The binder covers a patch where two helices and their neighboring loops bring together leucines, an isoleucine and prolines, bordered by glutamates and arginines. The target is a polymerase nucleotidyl transferase domain-containing protein from Thermoprotei, and the binder is a nanobody.

Target sequence: MLRDWTKYAEAIARAVRELLPEARIYVFGSVVTGKAVGSSDVDILVVTRELPRLHLERARIKALVEERCGLPHYHPFEIHLVTPDEAEPFLRRGKVVELLI

Starting nanobody: DVQLQASGGGSVQAGGSLRLSCVASQNVSSFLSMGWYRQVPGSQRERVALIILDIKLYAGSVEGRFTISRDNAKNSIYLQMNNLKPEDSAVYYCRAVNRGAYWGQGTQVTVSS

Every structure and binding outcome here comes from computation, not measurement. Numbering runs sequentially along each chain and follows no antibody scheme.

At the start, the binder's CDR2 lays I52, L53, I55 and L57 across target L19, L51, P52, I61 and L64. CDR1 and CDR3 both reach target R68, while framework residues meet target P21, E22 and E50.

Step 1 puts L32D on the binder, and predicted affinity increases. The CDR1 leucine rests against target L64 and R68. Aspartate still touches L64 and forms a salt bridge with R68, so complementing that charge is the likely benefit. Binder V97 also gains contact with target L19, while binder R99 loses a backbone hydrogen bond to target R68. This becomes the working design.

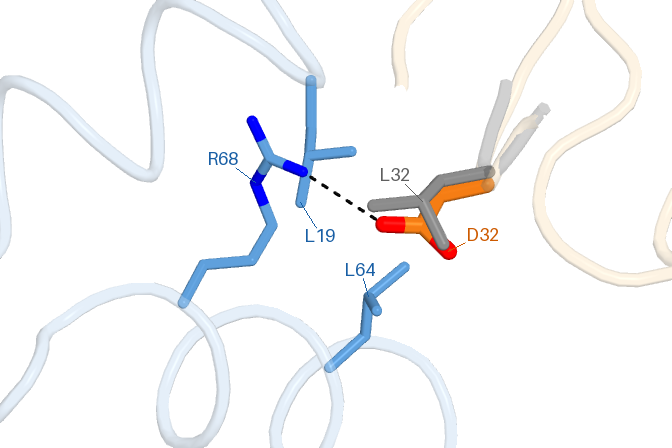
L32D beside target L19, L64 and R68, with the old side chain gray, the new one orange and target residues blue. Dashes in these pictures mark polar contacts in a single prediction; the text follows the consensus of the predictions, so the two can differ.

L53V + N98S, when placed in the working design, favorably shifts predicted binding. Valine keeps the leucine's contacts with target R60 and L64, adding target I61 and a backbone hydrogen bond to R60, though binder D54 loses its salt bridge to that arginine. Binder position 98 bonds to target R68 through its backbone either way. Neither change can be credited alone, and both carry forward.

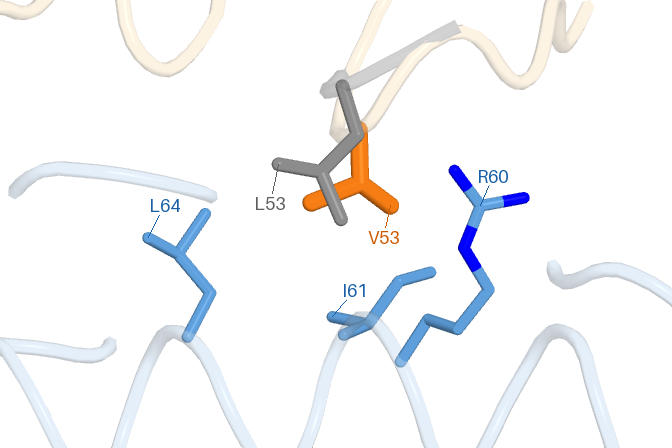
L53V with target R60, I61 and L64.

Here's my read on S33L + I52L + I55L: probably a large loss in affinity, going by the prediction. Binder L33 leans more firmly on target L19, but position 52 gives up target L19 and L64, position 55 gives up target P52, and binder V53 leaves target R60 and I61. New polar contacts elsewhere don't compensate. I suspect isoleucine's shape fits this surface better, although the extra bulk at 33 could also be responsible.

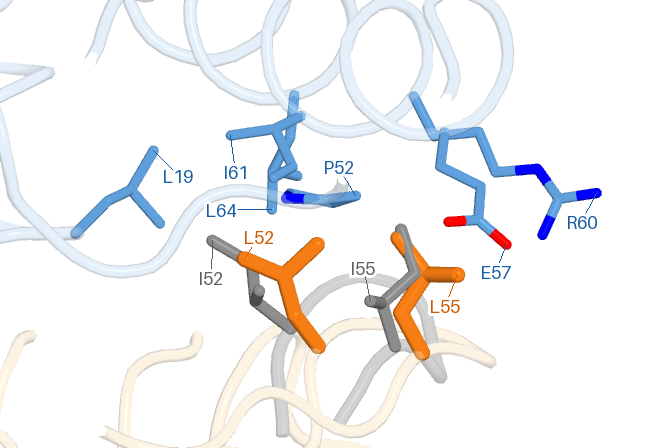
I52L and I55L among target L19, P52, E57, R60, I61 and L64.

When I52P + L57F is introduced, the modelled complex is much weaker. The original residues cover target L19, I61 and L64 on one side and target L51 and P52 on the other. The variant can't be placed reliably, so there are no new contacts to interpret. Proline may distort CDR2, or phenylalanine may be too bulky.

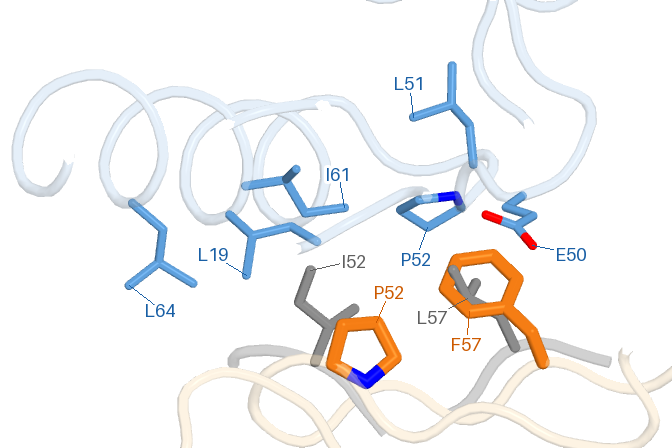
I52P and L57F with target L19, E50, L51, P52, I61 and L64.

D32E, compared with the working design, is predicted to reduce affinity. Glutamate retains the salt bridge to target R68 and the contact with target L64, and also lies against the arginine. Farther off, binder R47 loses a hydrogen bond to target T48. With the charge unchanged, my inference is that the shorter acid fits the spacing better.

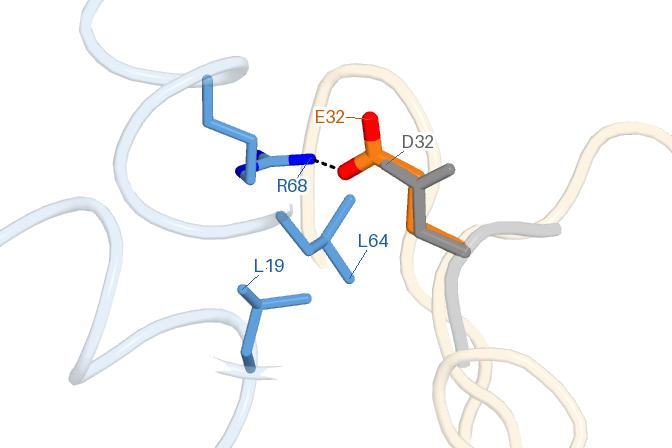
D32E near target L19, L64 and R68.

With L57N + Y58F on the binder, computed affinity drops sharply. Asparagine abandons target L51 and P52 for target E50, and position 58 loses what was only a glancing touch on E50. Binder R47 rearranges its contacts, and binder I52 slips off target L19. Removing a leucine from a nonpolar patch looks like the main cost, though the pair doesn't isolate it.

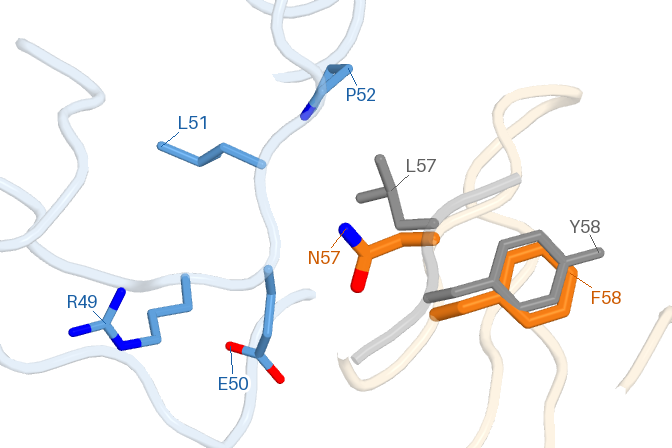
L57N and Y58F alongside target R49, E50, L51 and P52.

Placing K56I in the working design leaves predicted binding about where it was. Neither side chain makes lasting contact with the target, which probably explains the indifference, even though binder V53 loses touch with target I61. The working design remains the one from step 2.

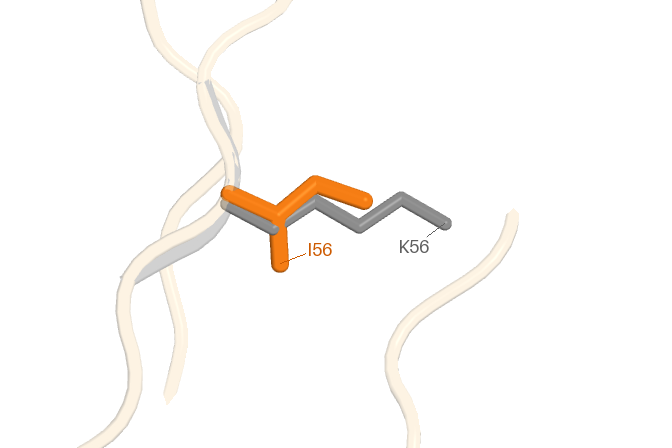
K56I, with no target residue near enough to draw.

My read on L57F + V97I is a large expected loss in affinity. Beforehand, binder L57 sits against target L51 and P52, and binder V97 against target E18 and L19. Afterward there is no trustworthy arrangement of the complex. Both variants containing L57F behave this way, which casts suspicion on the aromatic ring without proving it guilty.

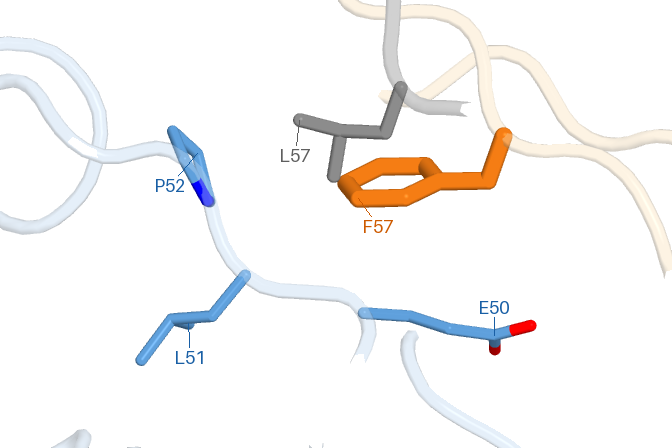
L57F next to target E50, L51 and P52.

When D32Y + R99K is introduced, the predicted complex is far weaker. Tyrosine touches target L64 and R68 but can't form the salt bridge, while lysine preserves the backbone bond to R68. Binder I52 also loses target L19 and L64, and at target R60 the backbone bond from binder V53 gives way to a salt bridge from binder D54. Lost charge and added bulk at 32 seem the likelier cause.

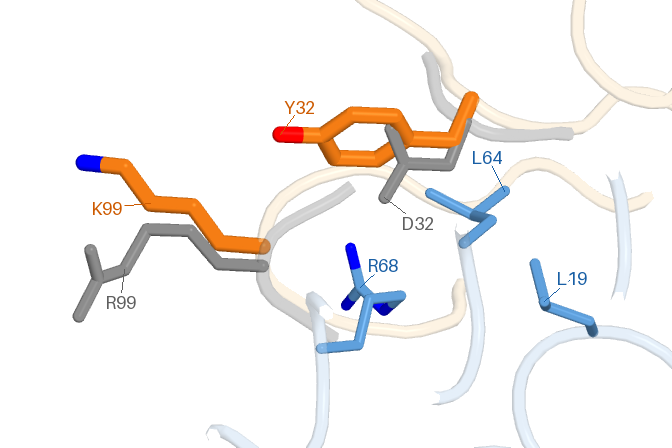
D32Y and R99K with target L19, L64 and R68.

V97A is predicted to reduce affinity greatly relative to the working design. Alanine still reaches target E18 but no longer target L19. Binder S33 picks up contacts with L19, yet binder I52 loses target L64 and binder V53 loses its bond to target R60. This is a single change, so the valine itself matters, plausibly by filling space beside target L19 and keeping the neighboring loops seated.

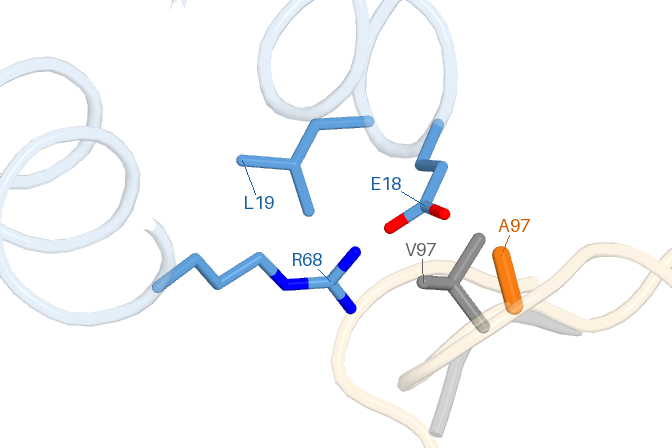
V97A beside target E18, L19 and R68.

Put D32S + Y58T on the binder, and modelled affinity falls steeply. Serine stays against target L64 but has no charge to pair with target R68, and binder V53 loses target I61. Position 58 only grazes target E50 before and after. That again points toward the salt bridge, although Y58T could affect the nanobody's own structure.

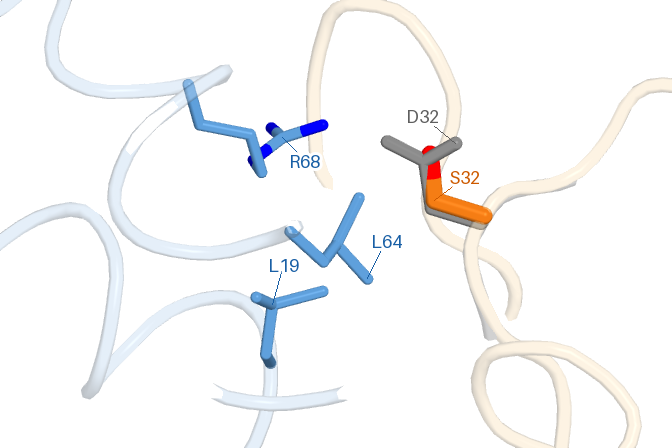
D32S near target L19, L64 and R68.

R95N + V97I, placed in the working design, shifts predicted binding very unfavorably. Binder R95 hydrogen-bonds to the backbone of target E18 and lies against target P21, and the shorter asparagine does neither. Isoleucine at 97 holds target L19 but loses E18, and binder R47 drops its bond to target T48. The arginine's lost reach is a reasonable explanation, but either change may contribute.

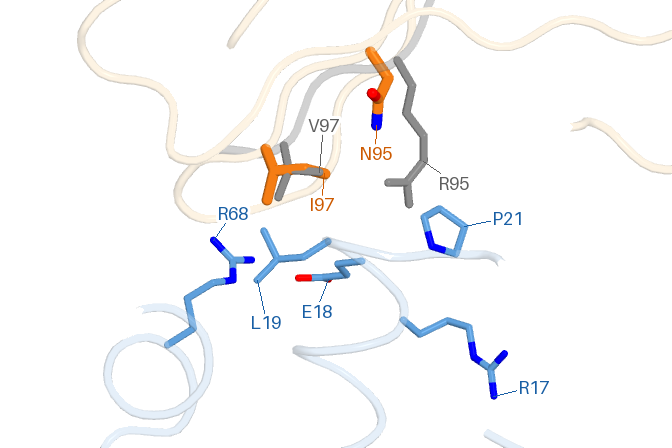
R95N and V97I among target R17, E18, L19, P21 and R68.

For V53N, I read the prediction as a large loss in affinity. Asparagine adds a hydrogen bond to the backbone of target R60, but surrenders valine's close fit against target R60, I61 and L64. Binder I55 and L57 also lose target P52 and L51, respectively. An extra polar bond apparently can't replace nonpolar coverage of this helix. The step 2 design still stands.

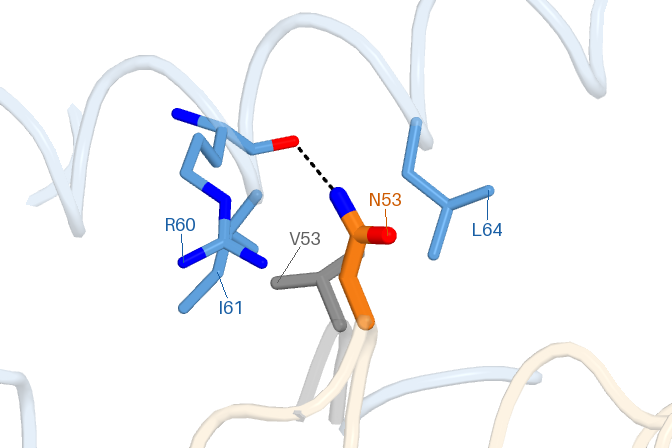
V53N with target R60, I61 and L64.

When V28I + V53L + K56I is introduced, the computed complex is tighter. Position 53 returns to leucine, touching target R60 and L64 without valine's backbone bond or its contact with target I61, and binder D54 regains its salt bridge to R60. Binder positions 28 and 56 stay out of regular contact with the target. K56I alone was about neutral, and that salt bridge also appears in losing variants, so the contacts don't settle the source of the gain. All three changes enter the working design.

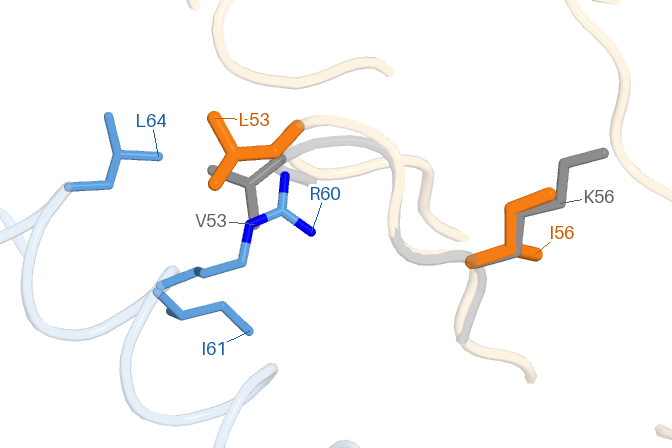
V53L and K56I with target R60, I61 and L64.

A59Y, compared with this working design, is predicted to reduce affinity severely. Alanine merely brushes target E50, whereas tyrosine presses against it. Meanwhile, binder I52 loses target L64 and binder A101 loses target E18. The ring may nudge the nanobody out of position, and the change is dropped.

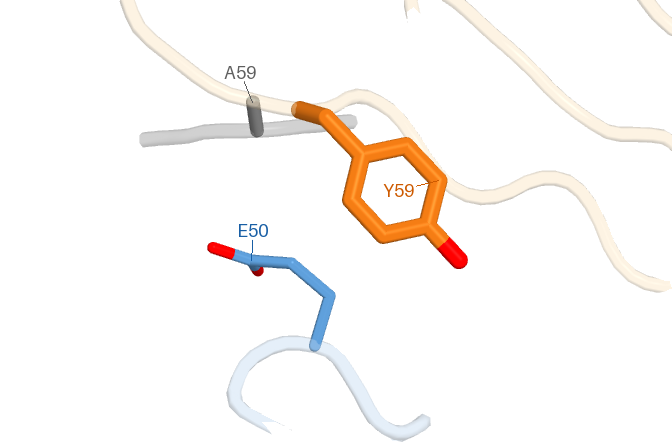
A59Y beside target E50.

With S33W + L50V on the binder, expected affinity decreases greatly. Serine hardly reaches target L19, while tryptophan covers it and bonds to its backbone. Valine loses the leucine's faint contacts with target L19 and L20. Binder Y37 and W103 gain contacts at target E22 and P21, respectively, but binder I52 again leaves target L64. The added contacts may come at the expense of CDR2's fit, and neither change is kept.

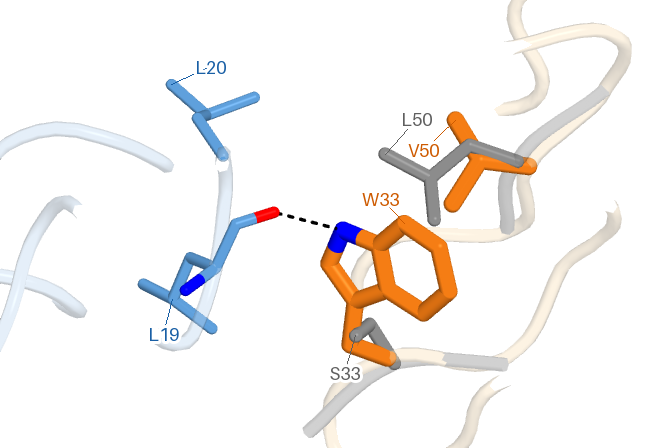
S33W and L50V near target L19 and L20.

The best design overall comes from step 14 and is predicted to bind far better than the start, with a confidently modelled interface. Its net changes are V28I + L32D + K56I + N98S.

Final nanobody: DVQLQASGGGSVQAGGSLRLSCVASQNISSFDSMGWYRQVPGSQRERVALIILDIILYAGSVEGRFTISRDNAKNSIYLQMNNLKPEDSAVYYCRAVSRGAYWGQGTQVTVSS

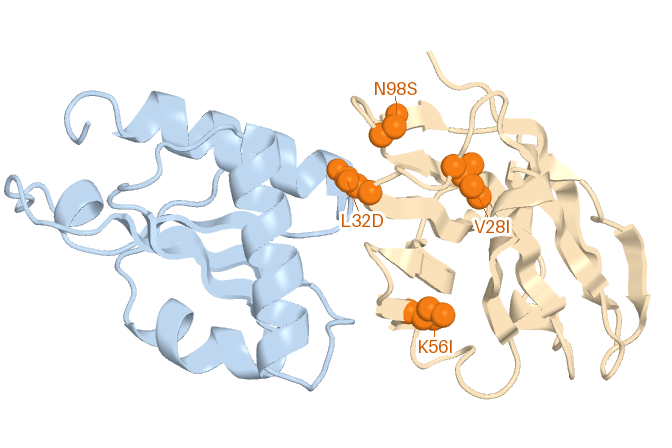
The whole final complex, with the target pale blue, the binder pale orange and side chains that differ from the start as orange spheres.

For this target, the predictions favor an aliphatic CDR2 face: binder I52 against target L19, I61 and L64, leucine or valine at binder 53, and binder I55 and L57 around target P52. Binder V97 extends that surface at target L19. Around the edge, they favor a short acid at binder 32 for target R68. The best design also retains binder D54 paired with target R60, and the long arginines R47 and R95 reaching target E22 and the backbone of target E18. Binder 98 and 99 meet target R68 through their backbones, so their side chains may matter less.

They disfavor polar residues on the nonpolar face, shrinking binder 97, lengthening the acid at 32 and tyrosine at 59. Bulky replacements at binder 33 and 57 also fare badly, though they appear only alongside other changes. Be wary of any new contact that costs binder I52 its hold on target L64, since every variant seen to lose that contact is predicted to bind much more weakly.